Minibinder design against a peptidyl-prolyl cis-trans isomerase

The target is a peptidyl-prolyl cis-trans isomerase.

Target sequence: MSQVKENDKVKVHYTGKLATGEVFDSSVERGEPIEFTLGQGQLIPGFEKGLIDMKVNEKKTVNIPKEEAYGLPRTELIQEVPKSQLPQDIEPKVGMGLVSQTQSGQEINLVVTDVKEETIVVDGNHPLAGKDLVFDIEVIEIL

Starting binder sequence: QLLDDNVKIYAFEDPNSDDPKYYYFEIEKDENGELKRIDSNREITEEEIKRLERLWKRYLSGLYR

Predicted starting complex, target first:
Amino acid sequence: MSQVKENDKVKVHYTGKLATGEVFDSSVERGEPIEFTLGQGQLIPGFEKGLIDMKVNEKKTVNIPKEEAYGLPRTELIQEVPKSQLPQDIEPKVGMGLVSQTQSGQEINLVVTDVKEETIVVDGNHPLAGKDLVFDIEVIEIL
Amino acid sequence: QLLDDNVKIYAFEDPNSDDPKYYYFEIEKDENGELKRIDSNREITEEEIKRLERLWKRYLSGLYR
């Protein structure tokens, strides 16, 4: 019987949760499994490791420590920016997203985490940095 | 620094809302190292919006590196 191995292409359903039980994403709710190839560096390492040796239709709950997910938050990725830098028609709000494209064309994702009187605080850390994750997973198909 | 010289910025309100708003603007550093917005008459394109929607959905999924 086939088991998931490194470099396999698979279809997987998942539900991602915080340690508190709060769901942050689910392919089951969307009704469409994800399709990807293991070993390409696409997904967080704890998720890929959790799939190894699973069989089709097997369900598993994987606890992923932050070191195998998004790591610890880094303070250098947090910056305070004057509101005068924003277009006048933009009212900044906590949760607002920014995508900064550097001169080399690299894109950096930022989230507004605080709005102060004259400034905003933007954070380039992944929203799940610092968090241990729990994934309920099901292998749908090994392609 | 998260915001370097001559950066293009795409800003958007809650991308999971029913009618998210998207903006485009550019920033550069002046001679004193202060960030200065560059006025642009360019509006964000529909193709850029679709790209940002895919990027942000992937980013928020908690699955991708």

Every structure and binding outcome described here is computed, and none has been measured.

1. L52F/L63V changes two binder leucines. Leu52, in the helix, rests on the target's Val99, while Leu63, in the C-terminal loop, sits among the target's Tyr14, Leu43, Phe47 and Phe135. Relative to the starting design, the predicted interaction is neither stronger nor weaker, so the start remains the current lead. Both replacements keep the same partners, and Val63 retains the backbone hydrogen bonds to the target's Ile44 and Tyr70. These hydrophobic sites seem to allow some variation in size.

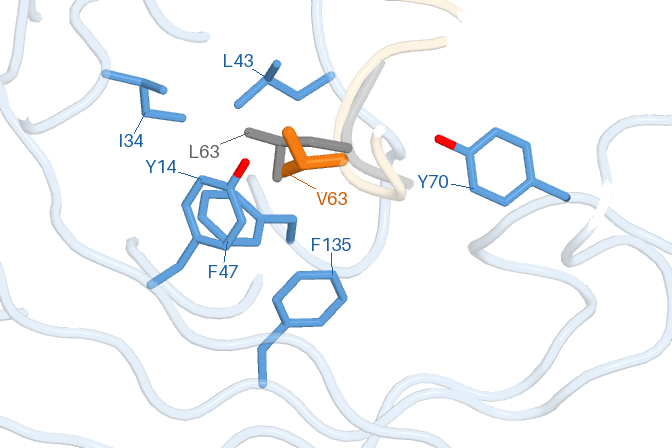
L63V with the target's Tyr14, Leu43, Phe47 and Phe135, showing the old side chain in gray, the new one in orange and target residues in blue. The close-ups each come from a single predicted structure, whose polar contacts are dashed; the text counts only contacts that most of the models share.

2. F12I/Y59F alters the binder's first strand and helix. Phe12 lies over the target's Gly97, Leu98 and Val99; Tyr59 contacts the target's Asn109, His126 and Pro127 and hydrogen-bonds to its Asn125 backbone. Compared with the current lead, this design shows a gain in predicted affinity, and both changes are carried forward. Ile12 contacts only Gly97, keeping their backbone hydrogen bond, while Phe59 gives up the Asn125 bond and reaches the target's Val111. Isoleucine favors strands and phenylalanine suits a nonpolar neighbor, so either change could be responsible.

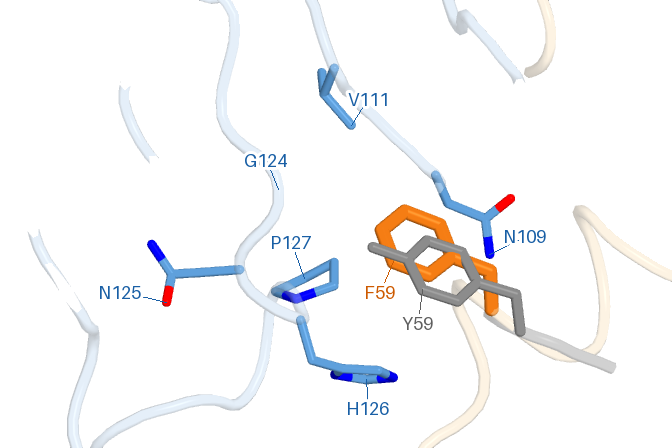
Y59F with the target's Asn109, Val111, Asn125, His126 and Pro127.

3. V7H/I27L replaces the binder's loop residue Val7, which grazes the target's Gln101 and Thr102, and its second-strand Ile27, which just reaches the target's Gln85. The design is expected to surpass the current lead in binding and takes its place. His7 hydrogen-bonds to the target's Ser100, and Leu27 settles against Gln85. Turning marginal contacts into firmer ones probably helps, though the two contributions cannot be separated.

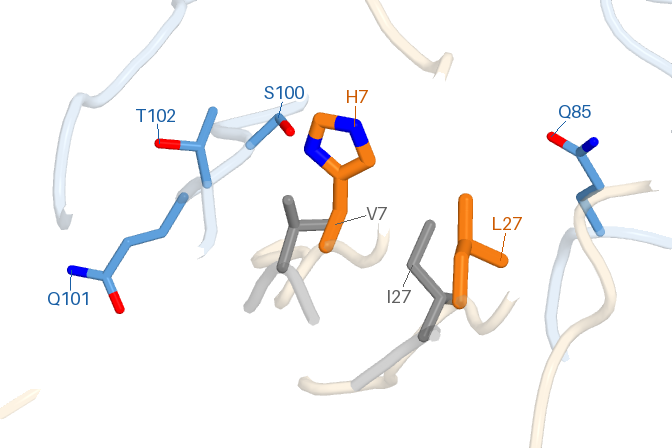
V7H and I27L with the target's Gln85, Ser100, Gln101 and Thr102.

4. I12F/S61F changes the binder's Ile12, paired with the target's Gly97, and its helix residue Ser61, which only brushes the target's Tyr14, Phe24 and Asp25. With these swapped in, the design ends up a far weaker binder in the predictions. Phe12 regains the target's Leu98 and Val99, and Phe61 presses on the target's Asp25 and Arg30. A bulky nonpolar ring against charged residues may be costly, and restoring Phe12 may also undo an earlier gain.

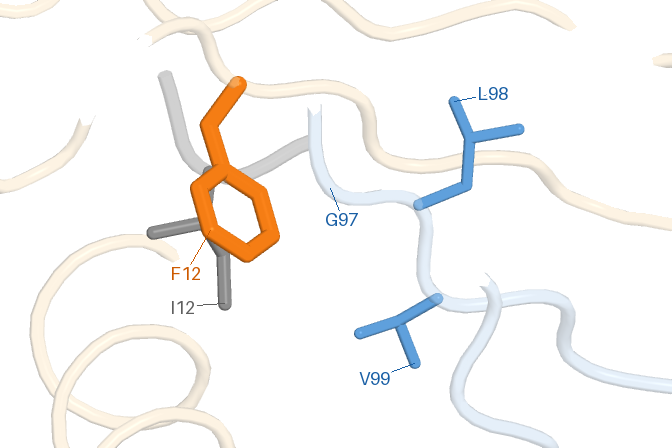
I12F with the target's Gly97, Leu98 and Val99.

5. E13R reverses the charge of the binder's Glu13, a first-strand residue in faint contact with the target's Met96. Predicted binding moves sharply downward. Arg13 has no more contact with Met96 than before, so the local picture does not explain the drop. Elsewhere, the binder's Leu2 loses its backbone hydrogen bond to the target's Gln79, and the binder's Arg37 stops packing against the target's Leu86 and Pro87. The reversed charge may shift how the binder sits.

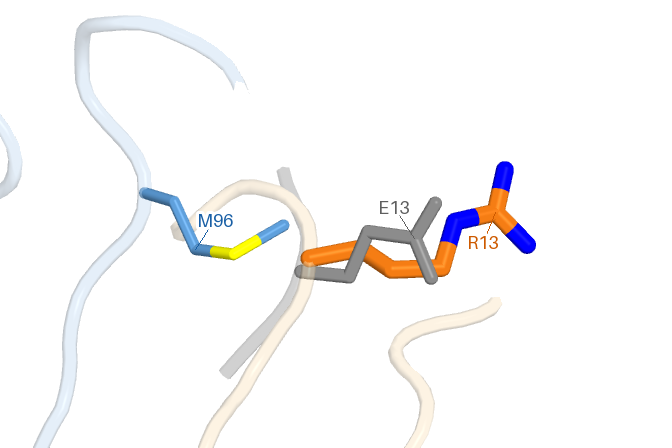
E13R with the target's Met96.

6. L55Y/W56F changes neighbors in the binder's helix. Leu55 touches the target's Val99, and Trp56 spans the target's Gly97, Val99, Asn109 and Val111. The computed effect on binding is unfavorable. Tyr55 lies against the target's Glu107 instead of Val99, while Phe56 covers the target's Gly97 through Val99 but no longer reaches Asn109 or Val111. The smaller ring probably covers this surface less well, although the tyrosine may share the blame.

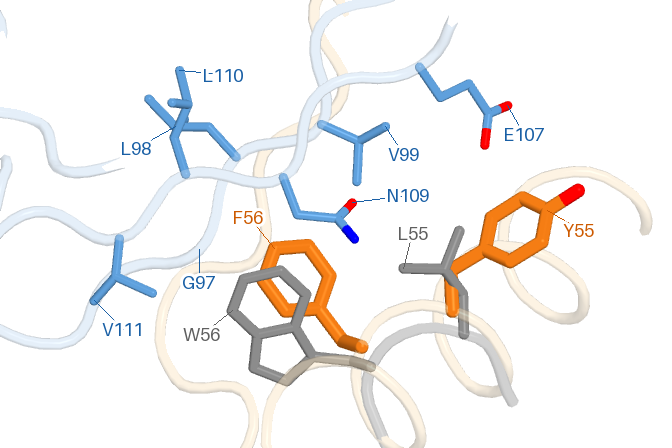
L55Y and W56F with the target's Gly97, Val99, Glu107, Asn109 and Val111.

7. L3F/D5I alters the binder's N-terminal loop, where the Leu3 backbone hydrogen-bonds to the target's Gln79 and Asp5 skims the target's Gln103. Relative to the current lead, the modelled interaction is about as strong, and neither change is kept. Phe3 trades the hydrogen bond for packing against the target's Val81, Ser100 and Leu110, while Ile5 stays peripheral. The gain and loss may cancel.

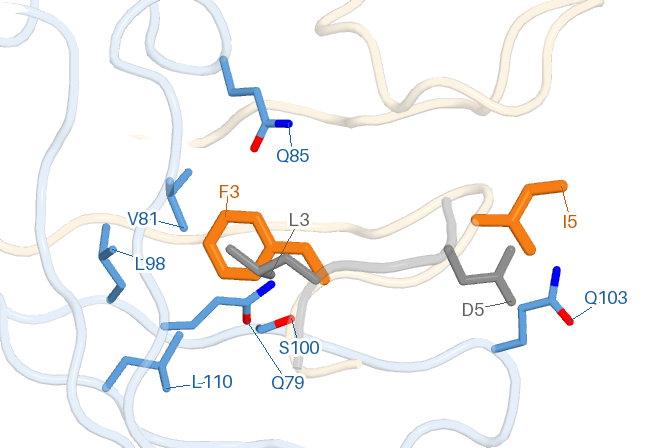
L3F and D5I with the target's Gln79, Val81, Ser100, Gln103 and Leu110.

8. R37L/F59H changes the binder's third strand and helix. Arg37 lies along the target's Gln85, Leu86 and Pro87 and hydrogen-bonds to the Leu86 backbone; Phe59 contacts the target's Asn109, Val111, His126 and Pro127. Predicted affinity is essentially unchanged, and the current lead stands. Leu37 loses Leu86, His59 exchanges Val111 for a hydrogen bond to Asn109, and the binder's Glu13 gains a salt bridge with the target's Lys93. The new polar contacts may offset the losses. That nearby lysine could also explain why arginine fares badly at binder position 13.

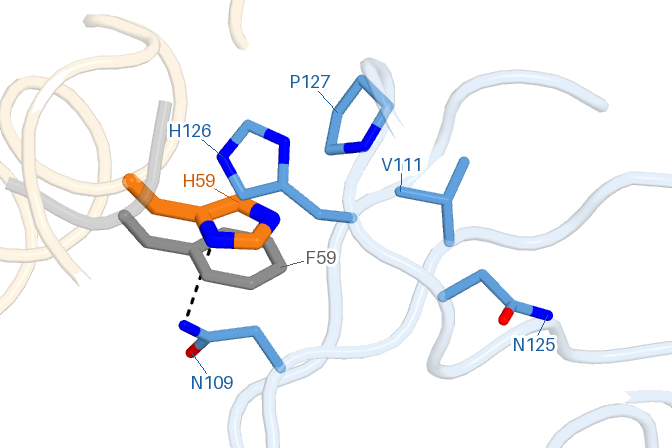
F59H with the target's Asn109, Val111, His126 and Pro127.

9. R51L/R65V removes two binder arginines. Arg51, in the helix, forms a salt bridge with the target's Glu107. The terminal Arg65 lies against the target's Gly41, Gln42, Leu43 and Pro45, hydrogen-bonding to the backbones of Gln42 and Leu43. The design is expected to fall short of the current lead in binding. Leu51 finds no lasting partner, while Val65 keeps the Gln42 bond but loses the Leu43 bond and some packing. The missing salt bridge is a plausible cause, though it is not tested alone.

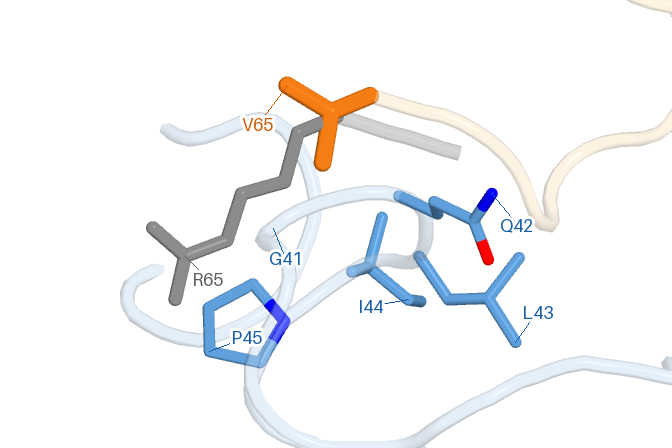
R65V with the target's Gly41 through Pro45.

10. N6V/F59Y replaces the binder's loop residue Asn6, which rests on the target's Gln103, and its Phe59, set against the target's Asn109, Val111, His126 and Pro127. The design ends up with predicted binding much like that of the current lead, which is retained. Tyr59 recovers the bond to the target's Asn125 at the expense of Val111. Val6 moves onto the target's Ser100, and the binder's His7 bonds to the target's Gln101 backbone instead of Ser100. These exchanges appear to balance.

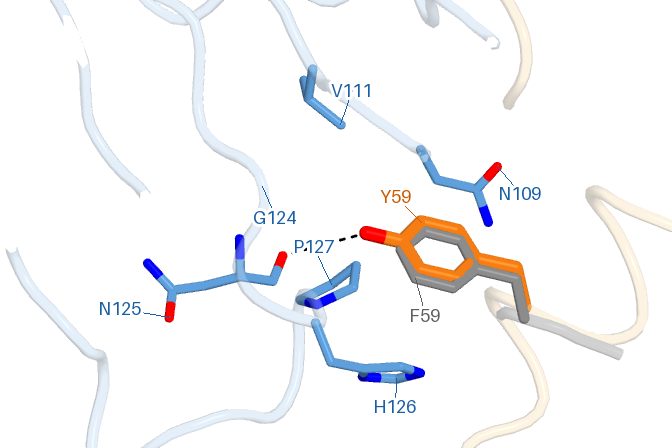
F59Y with the target's Asn109, Val111, Asn125, His126 and Pro127.

11. L3F alone replaces the binder's Leu3, whose backbone hydrogen-bonds to the target's Gln79. Predicted binding moves in neither direction, and the change is dropped. Phe3 contacts the target's Gln79, Val81 and Leu110 but again lacks the hydrogen bond. As in design 7, added packing here seems only to replace what is lost.

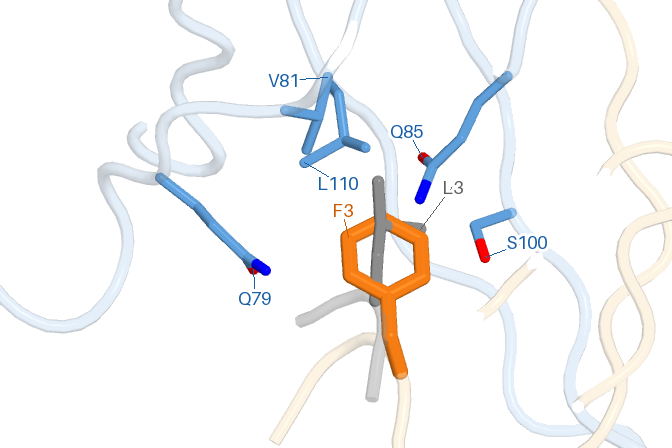
L3F with the target's Gln79, Val81 and Leu110.

12. Y23E replaces Tyr23 in the binder's second strand, which lies against the target's Asp89 and Ile90. The predicted effect on binding is unfavorable. Glu23 still touches Ile90 but brings a negative charge close to Asp89. Repulsion between the carboxylates, together with loss of the broad aromatic surface, is the likely reason.

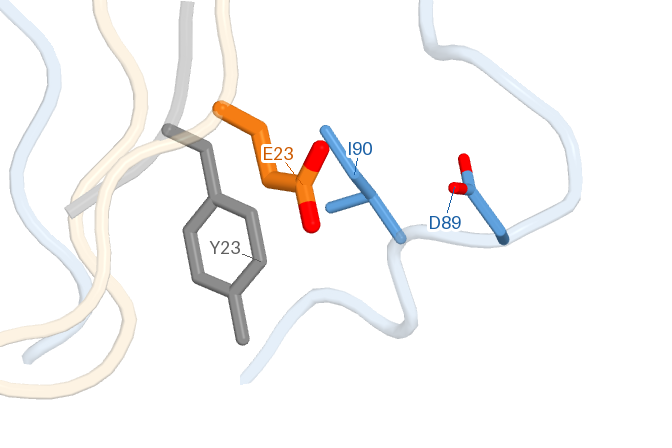
Y23E with the target's Asp89 and Ile90.

13. L2F/R51K changes the binder's N-terminal loop and helix. Leu2 nestles against the target's Leu77, Ile78, Gln79 and Leu110, with a backbone hydrogen bond to Gln79, and Arg51 pairs with the target's Glu107. Relative to the current lead, these changes weaken the predicted interaction. Phe2 reaches the target's Val122 but loses Ile78 and the hydrogen bond, while Lys51 preserves the salt bridge. This points toward a poorer fit of the ring, although lysine may not fully substitute for arginine.

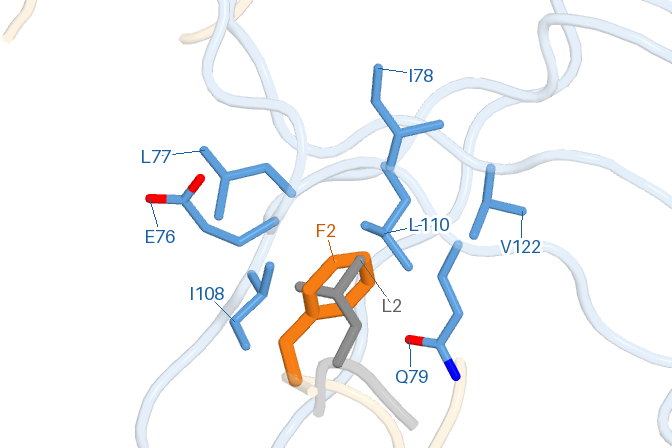
L2F with the target's Leu77, Ile78, Gln79, Leu110 and Val122.

14. R65H changes only the binder's terminal arginine, which runs along the target's Gly41, Gln42, Leu43 and Pro45. Compared with the current lead, the design shows no real change in predicted affinity and is not adopted. His65 keeps just the backbone hydrogen bond with Gln42. The arginine side chain therefore seems dispensable, which casts more suspicion on R51L in design 9.

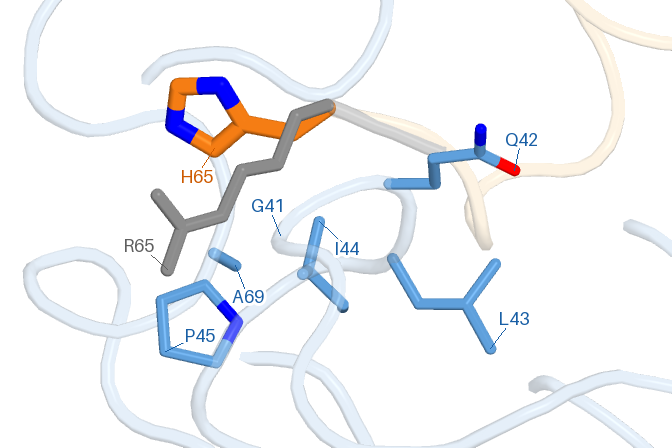
R65H with the target's Gly41 through Pro45 and Ala69.

15. F25I/L63I replaces the binder's second-strand Phe25, which covers the target's Leu86 and Pro87, and its Leu63, in the pocket formed by the target's Tyr14, Ile34, Leu43, Phe47 and Phe135. The design is expected to bind less well than the current lead. Ile63 keeps all the pocket contacts, whereas Ile25 leaves Leu86 for the target's Ile90. The binder's His7 and Ile9 also lose contacts with the target's Ser100, as does its Leu27 with the target's Gln85. Removing the ring may unsettle the binder's sheet, making F25I the likelier cause.

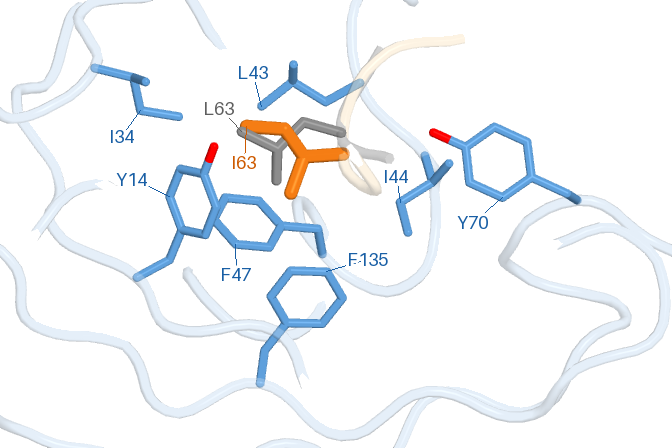
L63I with the target's Tyr14, Ile34, Leu43, Phe47 and Phe135.

16. K8N/R65Y changes the binder's first-strand Lys8, paired backbone to backbone with the target's Gln101, and its Arg65, similarly paired with the target's Gln42. Once both are swapped in, modelled binding matches the current lead, which stays. Both backbone bonds survive, Asn8 adds a hydrogen bond to Gln101, and Tyr65 leans on the target's Ile44. The backbone probably matters more than the side chain at these positions.

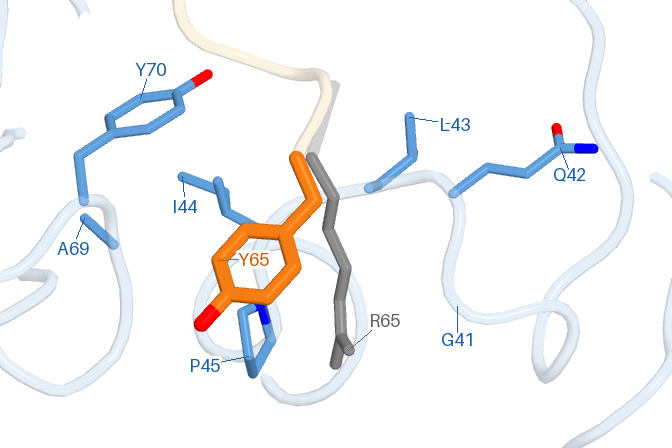
R65Y with the target's Gly41 through Pro45, Ala69 and Tyr70.

17. I9H replaces Ile9 in the binder's first strand, which contacts the target's Leu98 and Ser100. Predicted binding moves upward, and this design becomes the current lead. His9 leaves Leu98 but both packs against Ser100 and hydrogen-bonds to it. The backbone of the binder's Leu2 switches its bond from the target's Gln79 to Ser100, and the binder's Tyr10 gains packing with the target's Val99. A polar ring likely suits the serine better than a hydrocarbon side chain does.

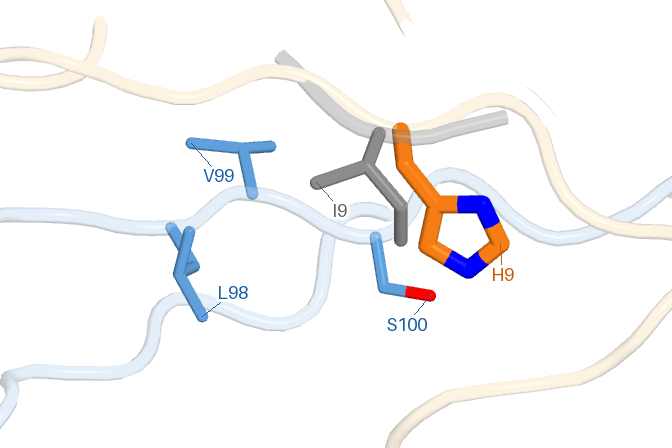
I9H with the target's Leu98, Val99 and Ser100.

18. F59Y/L63I changes the binder's Phe59, against the target's Asn109, Val111, His126 and Pro127, and its Leu63, in the target's hydrophobic pocket. The computed effect on binding is neutral, so neither change is kept. Tyr59 again exchanges Val111 for a bond to the target's Asn125, and Ile63 holds the pocket apart from the target's Ile34. Both positions appear to tolerate close relatives, which supports F25I as the main cost in design 15.

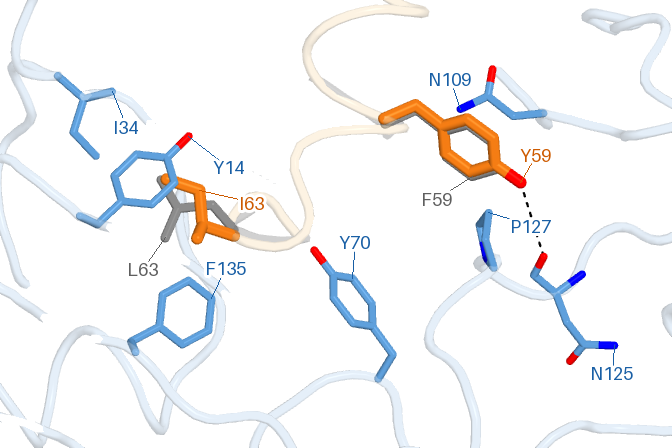
F59Y and L63I with the target's Tyr14, Ile34, Asn109, Asn125, Pro127 and Phe135.

The best design overall is design 17, which carries V7H/H9 in its N-terminal segment as part of the full set V7H/I9H/F12I/I27L/Y59F. It is predicted to bind far better than the start, and its interface is modelled with confidence.

Final binder sequence: QLLDDNHKHYAIEDPNSDDPKYYYFELEKDENGELKRIDSNREITEEEIKRLERLWKRFLSGLYR

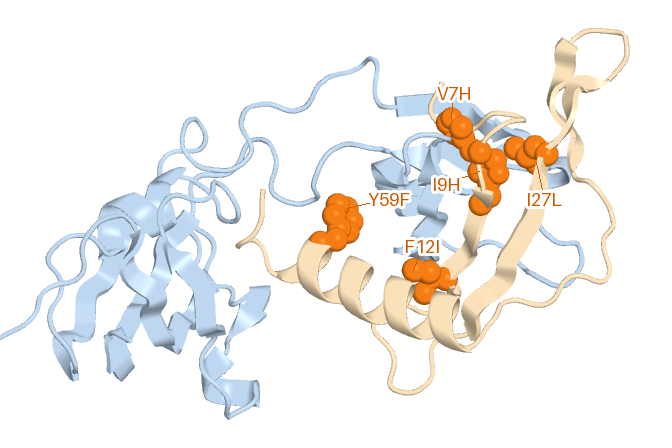
The whole final complex, with the target in pale blue, the binder in pale orange and the side chains that differ from the start as orange spheres.

The predictions favor a binder whose first strand pairs, through the backbones of positions 8, 10 and 12, with the target's Gln101, Val99 and Gly97. Histidines at binder positions 7 and 9 supply hydrogen bonds to the target's Ser100, with I9H the only gain shown by a single change. His7, Ile12, Leu27 and Phe59 each enter the binder as part of a favorable pair.

Around that strand, the favored binder has an aliphatic residue at 63 for the pocket lined by the target's Tyr14, Leu43, Phe47 and Phe135, and a ring at 59 against the target's His126 and Pro127. It keeps its own Glu13 and Tyr23 and, on the less certain evidence of paired changes, Leu2, Phe25, Leu55, Trp56 and Arg51, the last opposite the target's Glu107. Binder positions 3, 8 and 65 appear more forgiving.

The predictions disfavor arginine at binder position 13 and a negative charge at 23 beside the target's Asp89. More tentatively, they also argue against bulky rings at binder positions 2 and 61, smaller side chains at 25 and 56, and removing the positive charge at 51.